Editing an antibody against a Flavobacteriales aspartic protease

The target was a clan AA aspartic protease from Flavobacteriales, or possibly one domain of that protein. The site was a mixed surface of loops, strands and short helices, and the binder was an antibody Fv, made of a heavy-chain and a light-chain variable domain. All structures and outcomes here were predicted computationally, and none was tested by experiment.

Target sequence: MSITLNKFLKESGYFTVKLNFLKTKHYSLRAEINGISGKFILDTGASNSCICTSLENKFNVITTNNVEKASSATSEISNTKISENNTIQIGKWKNKIHIISFDMSHINQTLGEKEIELVDGIIGADILKKSKAILDYKSNKLYLKIKI

Starting antibody: VH: QVQLVQSGGEVKKPGASVKVSCKASGYSVYIYSISWVRQAPGQGLEWMGWISFNTGTTNYEQKFQGRVTMTTDTSTGTAYMELRSLTSDDTAVYYCARGPPIVALSGFGSGMDVWGQGTTVTVSS VL: DIQLTQSPDSLAVSLGERATINCKSSQSLFNEYSGKNVLAWYQQKPGQPPKLLIYWASKRASGVPDRFSGSGSGTDFTLTISSLQAEDVAVYYCQQSSGRLVTFGGGTKVDIK

Predicted structure:
Amino acid sequence: MSITLNKFLKESGYFTVKLNFLKTKHYSLRAEINGISGKFILDTGASNSCICTSLENKFNVITTNNVEKASSATSEISNTKISENNTIQIGKWKNKIHIISFDMSHINQTLGEKEIELVDGIIGADILKKSKAILDYKSNKLYLKIKI
Amino acid sequence: QVQLVQSGGEVKKPGASVKVSCKASGYSVYIYSISWVRQAPGQGLEWMGWISFNTGTTNYEQKFQGRVTMTTDTSTGTAYMELRSLTSDDTAVYYCARGPPIVALSGFGSGMDVWGQGTTVTVSS
Amino acid sequence: DIQLTQSPDSLAVSLGERATINCKSSQSLFNEYSGKNVLAWYQQKPGQPPKLLIYWASKRASGVPDRFSGSGSGTDFTLTISSLQAEDVAVYYCQQSSGRLVTFGGGTKVDIK
Repeated sequence: MSITLNKFLKESGYFTVKLNFLKTKHYSLRAEINGISGKFILDTGASNSCICTSLENKFNVITTNNVEKASSATSEISNTKISENNTIQIGKWKNKIHIISFDMSHINQTLGEKEIELVDGIIGADILKKSKAILDYKSNKLYLKIKI
Repeated sequence: QVQLVQSGGEVKKPGASVKVSCKASGYSVYIYSISWVRQAPGQGLEWMGWISFNTGTTNYEQKFQGRVTMTTDTSTGTAYMELRSLTSDDTAVYYCARGPPIVALSGFGSGMDVWGQGTTVTVSS
Repeated sequence: DIQLTQSPDSLAVSLGERATINCKSSQSLFNEYSGKNVLAWYQQKPGQPPKLLIYWASKRASGVPDRFSGSGSGTDFTLTISSLQAEDVAVYYCQQSSGRLVTFGGGTKVDIK
């Protein structure tokens, strides 16, 4: 009798999240920011989790003015803001995070052109590290550590 | 004024380690990443890895995996790169550079827009 | 994983003439999420750190003169200096960051003929 990875990890204090596999060969999942549900791309290469700038009010995200001085060489940086003291929840896993607010219109334009449902933000390495996450590409599952 | 200021040059013997600091100022360091790039005399640029101030998450080039440790001190806005088991092939100028807030797989990489002055590390017997 | 090949290794161009530098990638640098080719160009003068010129293959960084332009898509990219000035004598590098790793090209030295 074999023990599955899912059964082993559940017995080890992990919560299982089913991921949606997109046509772009990336994963999406639902998460709550400050109690408000949204759809997020899972990007293991993104160092910071973020939301679309236009959705700050939707998620009750309060940002500080992060005005870059003239030394910023790229335009996309000039409107990027940080918000502290936000709550994220993915299923039973819950934690506090910093959230970056930035213009994601190019990503959603690309998703719309491919007839893929738009996303509210990106879940990145900051969340994956905090949750001691395990990503299983074979079963399309994300395991998050929630030990009491 | 946005700037990255690096520690001074060092001379090391083979087998030793070096730790280079990179103090960031004039911007919200928490949002950004720091890359480390080296350049041996007369050679091109070689990326070593990057680190996020937010999480301390690192991504190292395979050549340096196991020999390099990148760390940050968010309270001082300083990034560190330590390279161990030095050989003469490690003689180079080491740069730190600010990367974009969202990196790599998202495709939002806008290049490295702010660079430190460089730290010369010489490894000689 | 992704290799960048610059050509030529060096070139000499008369003042006021056009300089053309090529960068070829072993894999496409087009990102389906952003709709951008994730390639940058840098200028490096002796004793100085590199300076960002171009990002997303074709967008000039702030403060970069109009004579610098980038073009190309997918695997083939070009940096053009439309009218070479004396201060443009430098080594030029392309750089990709479309994957988890960052790669630089080997560099192209530009001199005045």

Residues are numbered sequentially along each chain, not by an antibody scheme. In the starting model, heavy-chain CDR-H3 lay along the target's loop from Asp43 to Asn48 and reached Phe102. Light-chain CDR-L1 met the target around His26 and the helix carrying Ile107, while CDR-L2 faced the stretch from Ala73 to Glu76. This design was the first lead, and each variant was built on the current lead and compared with it.

The first variant, light-chain Y33R/A61F, was predicted to bind far worse. Tyr33, in CDR-L1, had packed against the target's His26, Ile41 and Ile107 and made hydrogen bonds with His26 and Thr110. Ala61, in CDR-L2, had only grazed the target's Ala73. The variant could not be docked with confidence, so its new contacts were unknown. A charged arginine may have suited the largely nonpolar patch poorly, or phenylalanine may have crowded position 61, but the two effects could not be separated. The starting design remained the lead.

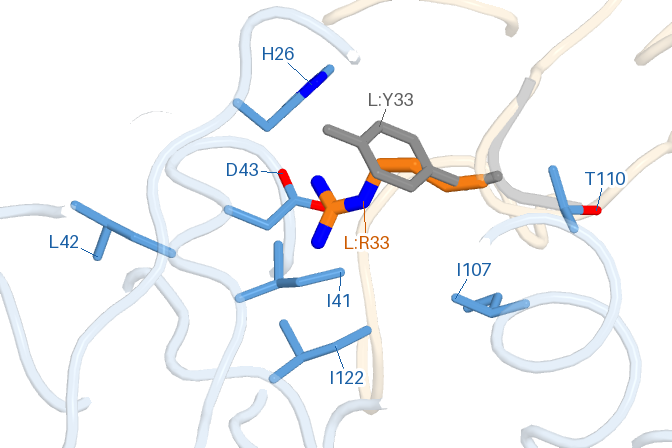
Light-chain Y33R, laid onto the earlier design's pose, with the old side chain in gray, the new one in orange and target residues, including His26, Ile41 and Ile107, in blue. Throughout, dashed lines are the polar contacts of just the one model drawn; some don't hold up in repeat predictions, and the text doesn't count them.

With heavy-chain T57E/V103L, predicted affinity increased. In CDR-H2, Thr57 had hardly reached the target's Lys129, whereas Glu57 formed a hydrogen bond with the target's Ser47. In CDR-H3, Val103 had skimmed target residues Gly45 to Ser47, whereas the longer Leu103 packed against the target's Phe102. Nearby contacts shifted too, with heavy-chain Phe108 leaving that same ring. Either the new polar contact or the new hydrophobic one could have helped, and both edits were carried forward.

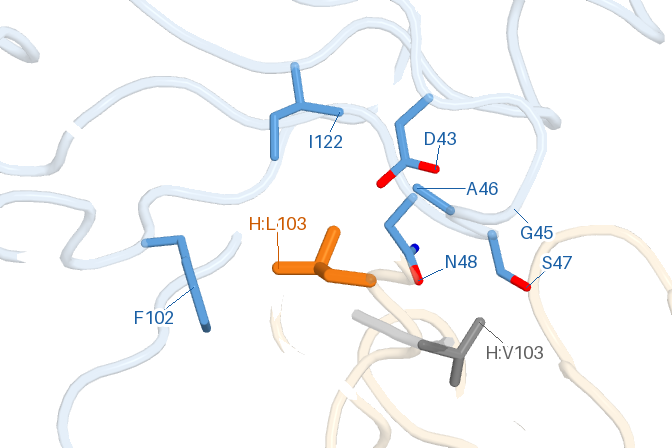
Heavy-chain V103L with the target's Gly45, Ala46, Ser47, Phe102 and Ile122.

Next came heavy-chain I102N, and predicted affinity was higher than the current lead's. Ile102, in CDR-H3, had rested on the target's Ser47 and paired with it backbone to backbone. Asn102 kept both interactions and added hydrogen bonds to Ser47 and to the backbone of the target's Gly45. An amide can donate and accept hydrogen bonds, so it probably satisfied polar groups on this loop that isoleucine could only cover. This variant became the lead.

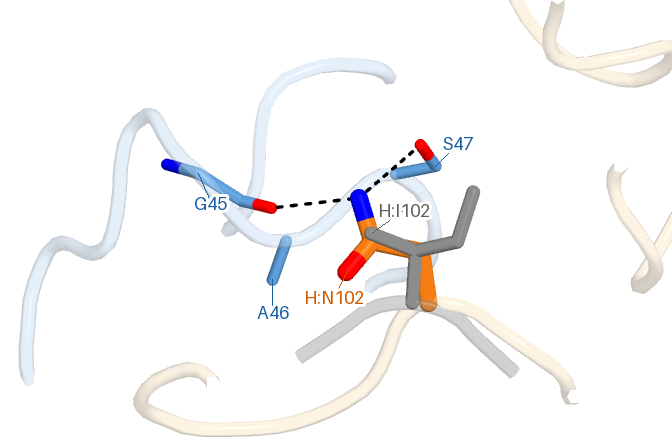
Heavy-chain I102N beside the target's Gly45, Ala46 and Ser47.

Light-chain Y33E lowered predicted affinity sharply. In the current lead, Tyr33 packed against the target's Thr24, His26 and Thr110, and its backbone made hydrogen bonds with His106 and Ile107. Glu33 touched only His26, and although it formed a hydrogen bond there, the links to the helix were gone. The likely explanation was that a smaller, charged side chain could not fill the space that the aromatic ring had occupied. Tyrosine was kept.

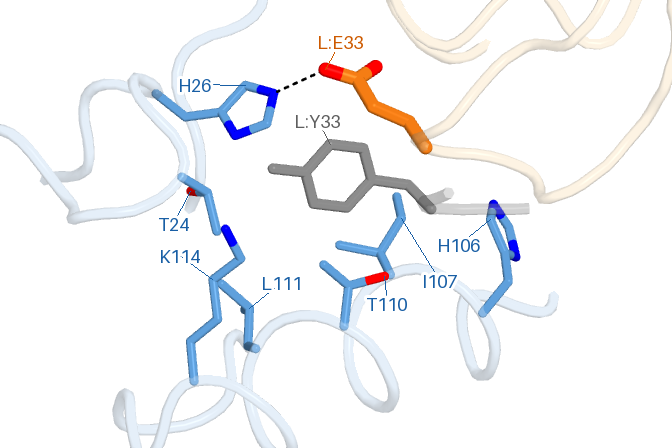
Light-chain Y33E with the target's Thr24, His26, His106, Ile107 and Thr110.

A variant combining heavy-chain A104L with light-chain G35Q was predicted to bind worse. Ala104, in CDR-H3, had fitted against the target's Phe102 and Ile122, but Leu104 lost that packing and merely brushed Asp43, Gly45 and Ala46. Light-chain position 35 was marginal either way, grazing the target's His106 as glycine and Thr110 as glutamine. However, nearby light-chain Tyr33 lost its backbone bonds to the helix. Leucine may have been too large for its recess, or removing glycine may have strained CDR-L1. Neither edit was retained.

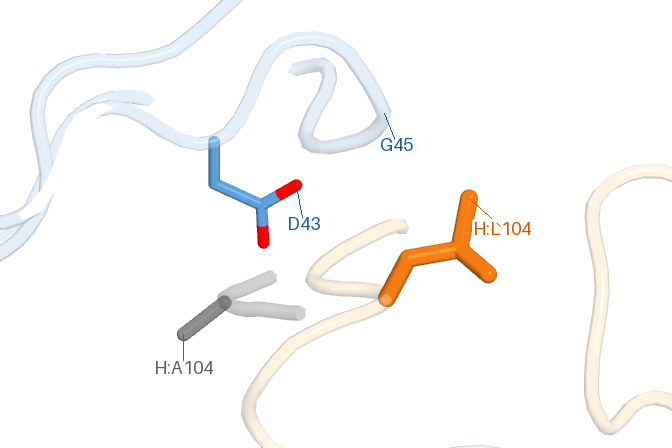
Heavy-chain A104L near the target's Asp43 and Gly45, with the old binder laid onto the new pose.

After heavy-chain Y32R, predicted affinity was essentially unchanged. Tyr32, in CDR-H1, had packed against the target's Glu68 and formed a hydrogen bond with it, and Arg32 replaced these with a salt bridge. The charges matched, but the variant apparently traded one adequate contact for another, perhaps because heavy-chain Arg98 already paired with that glutamate. The lead stayed as it was.

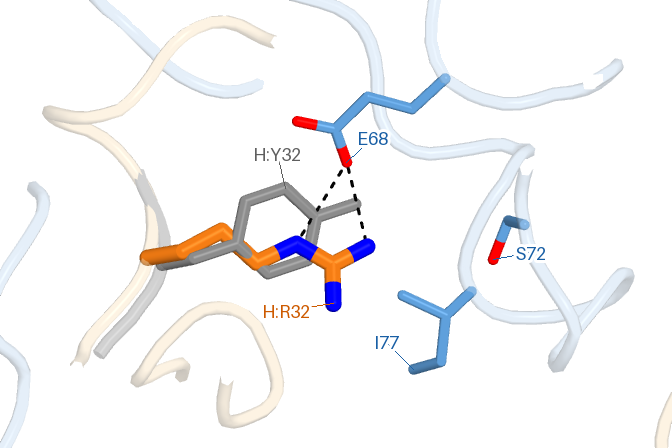
Heavy-chain Y32R with the target's Glu68, Ser72 and Ile77.

Predicted affinity decreased with light-chain S34D. Serine and aspartate at this CDR-L1 position both made only glancing contact with the target's His106, so the direct contacts did not explain the result. Elsewhere, heavy-chain Phe108 came away from the target's Phe102 and Ile107, and light-chain Tyr33 from Thr24. The added charge may have disturbed neighboring packing, and the edit was dropped.

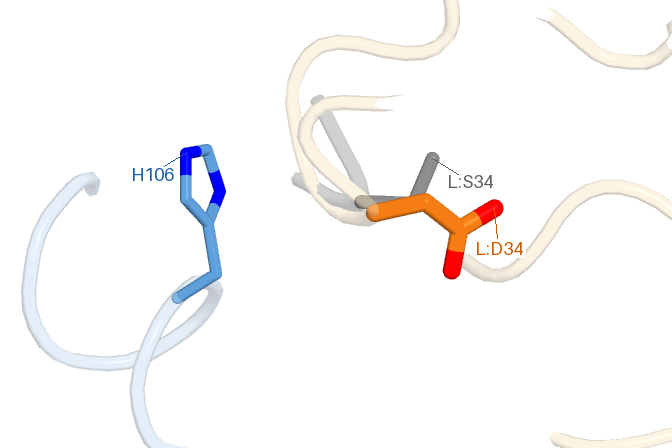
Light-chain S34D next to the target's His106.

Heavy-chain N54Y gave a much lower predicted affinity. Asn54, in CDR-H2, had made hydrogen bonds to the target's Asn48 and to the backbone of Ser47. Tyr54 made neither and leaned against the target's Asp126 instead. Hydrogen bonds from heavy-chain Tyr30, Ile31 and Thr55 to the target disappeared as well. A compact amide seemed to fit this polar network in a way that a bulky ring could not, and asparagine stayed.

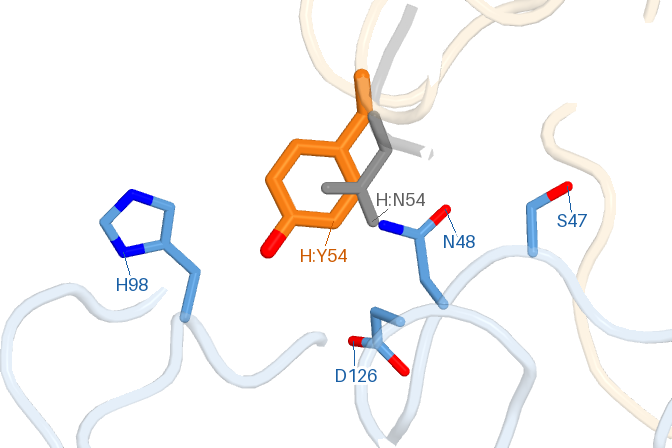
Heavy-chain N54Y among the target's Ser47, Asn48, His98 and Asp126.

The heavy-chain R98F variant was predicted to bind worse. Arg98, at the base of CDR-H3, had formed a salt bridge with the target's Glu68, whereas Phe98 found no stable partner on the target. Light-chain Tyr33 also lost its backbone bonds to the helix. New packing of heavy-chain Val2 and Tyr32 on the target's Ala70 apparently did not compensate, which suggested that the charge pair was useful. Arginine was retained.

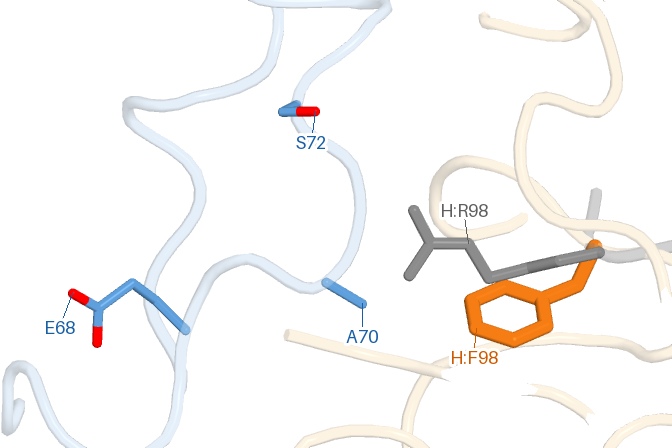
Heavy-chain R98F with the target's Glu68, Ala70 and Ser72.

Heavy-chain S52Q left predicted affinity about where it had been. Ser52, in CDR-H2, had scarcely touched the target's Ser47, and the longer Gln52 packed against it. At the same time, heavy-chain Asn54 lost its hydrogen bond to the Ser47 backbone, and heavy-chain Tyr30 lost one to the target's Glu84. Gains and losses may have cancelled, and the edit was not carried forward.

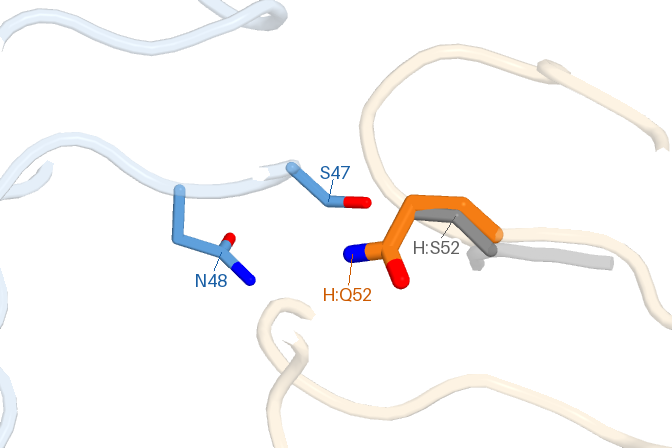
Heavy-chain S52Q beside the target's Ser47 and Asn48.

For heavy-chain L105K, predicted affinity was lower. Leu105, in CDR-H3, had packed against the target's His26 and Asp43 while its backbone made a hydrogen bond with Asp43. Lys105 kept only the backbone bond and formed no salt bridge, despite the nearby acid. Light-chain Glu32 and Tyr33 also lost backbone bonds to the helix. The branched nonpolar side chain therefore seemed more useful here than a complementary charge, and the current lead stood.

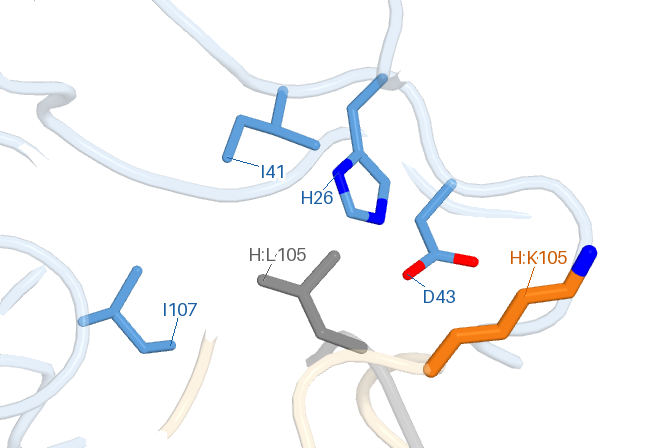
Heavy-chain L105K with the target's His26, Ile41, Asp43 and Ile107.

Heavy-chain G26L made no appreciable difference to predicted affinity. Gly26, in CDR-H1, had been just within reach of the target's Lys69, and Leu26 packed against the target's Glu68. Laying a nonpolar side chain on a charged residue at the rim probably buried little useful surface. Glycine remained in the lead.

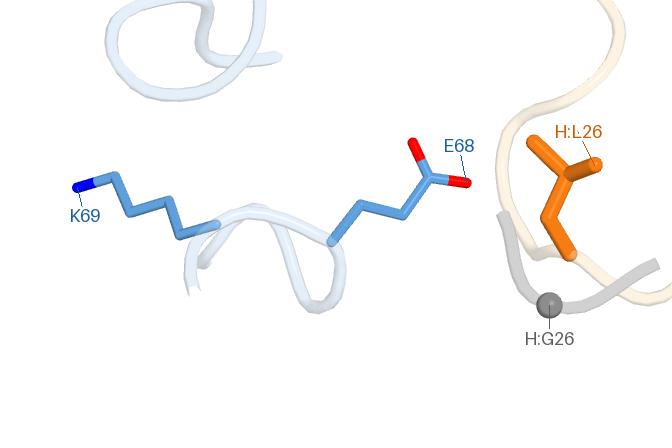
Heavy-chain G26L near the target's Glu68 and Lys69.

Predicted affinity decreased with heavy-chain L103F. Leu103 had packed against the target's Phe102, but the new ring held no lasting contact with the target. Its neighbor, heavy-chain Asn102, lost the hydrogen bond to the target's Gly45, and light-chain Tyr33 lost its backbone bonds to the helix. Since valine had not packed on the target's Phe102 either, leucine plausibly offered the reach that valine lacked without the rigid bulk of phenylalanine. It was kept.

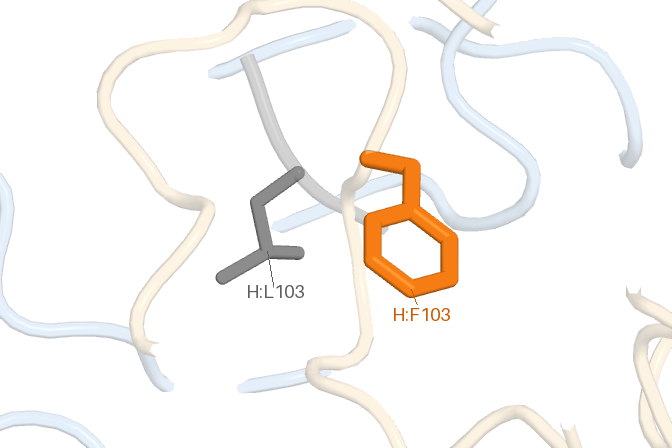
Heavy-chain L103F, with the old binder laid onto the new pose and no target residue close enough to be drawn.

Heavy-chain R98W/N102L was predicted to bind worse than the current lead. Trp98, like phenylalanine before it, gave up the salt bridge with the target's Glu68 and made no steady contact in return. Leu102 preserved the backbone pairing with the target's Ser47 but lost asparagine's other hydrogen bonds to Gly45 and Ser47. Both losses agreed with earlier variants at these positions, although their shares in this outcome were unknown. Both edits were discarded.

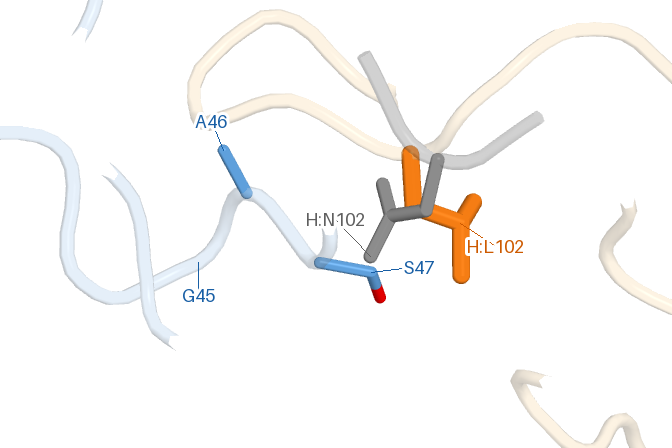
Heavy-chain N102L beside the target's Gly45, Ala46 and Ser47.

With light-chain Y33W, predicted affinity increased. Trp33 preserved tyrosine's packing on the target's Thr24, His26 and Thr110, along with the backbone hydrogen bonds to His106 and Ile107. Its larger ring system also packed against the target's Ile107, Leu111 and Lys114. The indole probably filled the space between His26 and the helix more completely, a reading consistent with the poor predictions for variants carrying a charged residue here. This variant became the lead.

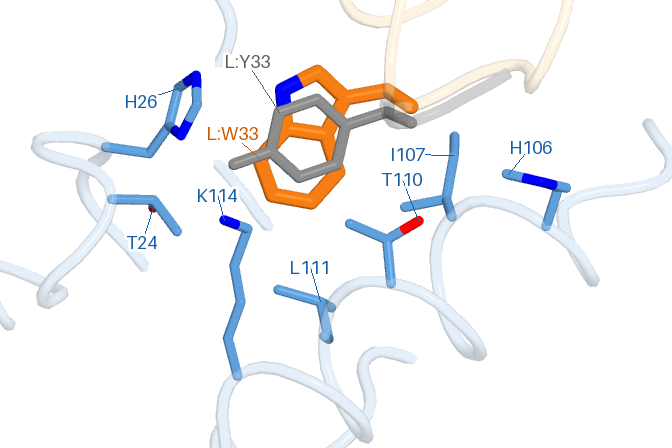
Light-chain Y33W with the target's Thr24, His26, His106, Ile107, Thr110, Leu111 and Lys114.

That lead was the best design overall, carrying heavy-chain T57E/I102N/V103L and light-chain Y33W. It was predicted to bind far better than the starting antibody, though its modelled interface was only moderately confident. The hydrogen bond first seen from heavy-chain Glu57 did not appear in the final model, so that edit's contribution remained uncertain.

Final antibody: VH: QVQLVQSGGEVKKPGASVKVSCKASGYSVYIYSISWVRQAPGQGLEWMGWISFNTGETNYEQKFQGRVTMTTDTSTGTAYMELRSLTSDDTAVYYCARGPPNLALSGFGSGMDVWGQGTTVTVSS VL: DIQLTQSPDSLAVSLGERATINCKSSQSLFNEWSGKNVLAWYQQKPGQPPKLLIYWASKRASGVPDRFSGSGSGTDFTLTISSLQAEDVAVYYCQQSSGRLVTFGGGTKVDIK

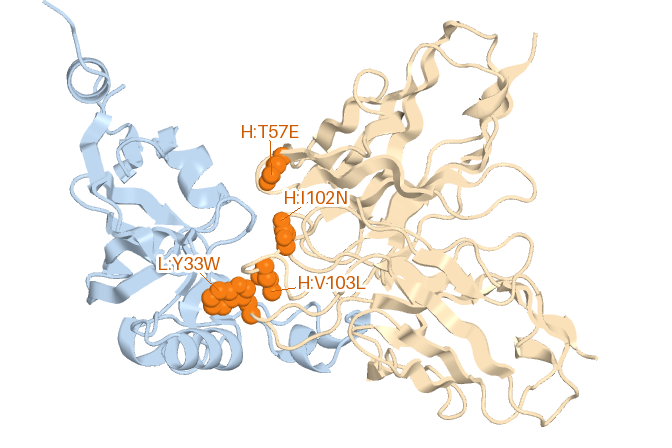
The whole final complex, with the target in pale blue, the antibody in pale orange and the side chains that differ from the start as orange spheres.

Taken together, the predictions favored a large aromatic side chain at light-chain position 33, with tryptophan the best of those tried, set between the target's His26 and the helix from His106 to Lys114. Along the target's loop from Gly45 to Asn48, they favored compact hydrogen-bonding groups, supplied by heavy-chain Asn54 and Asn102. Nonpolar packing came from heavy-chain Leu103 on the target's Phe102, Leu105 against His26 and Asp43 and, on less direct evidence, a small Ala104 against Ile122. The target's Glu68 was well matched by a positive charge at heavy-chain position 98.

The changes to avoid, by these predictions, were charged residues at light-chain 33 or heavy-chain 105, aspartate at light-chain 34, and aromatic rings at heavy-chain 54, 98 or 103. The substitutions tried at heavy-chain 26, 32 and 52 were tolerated but brought no predicted gain.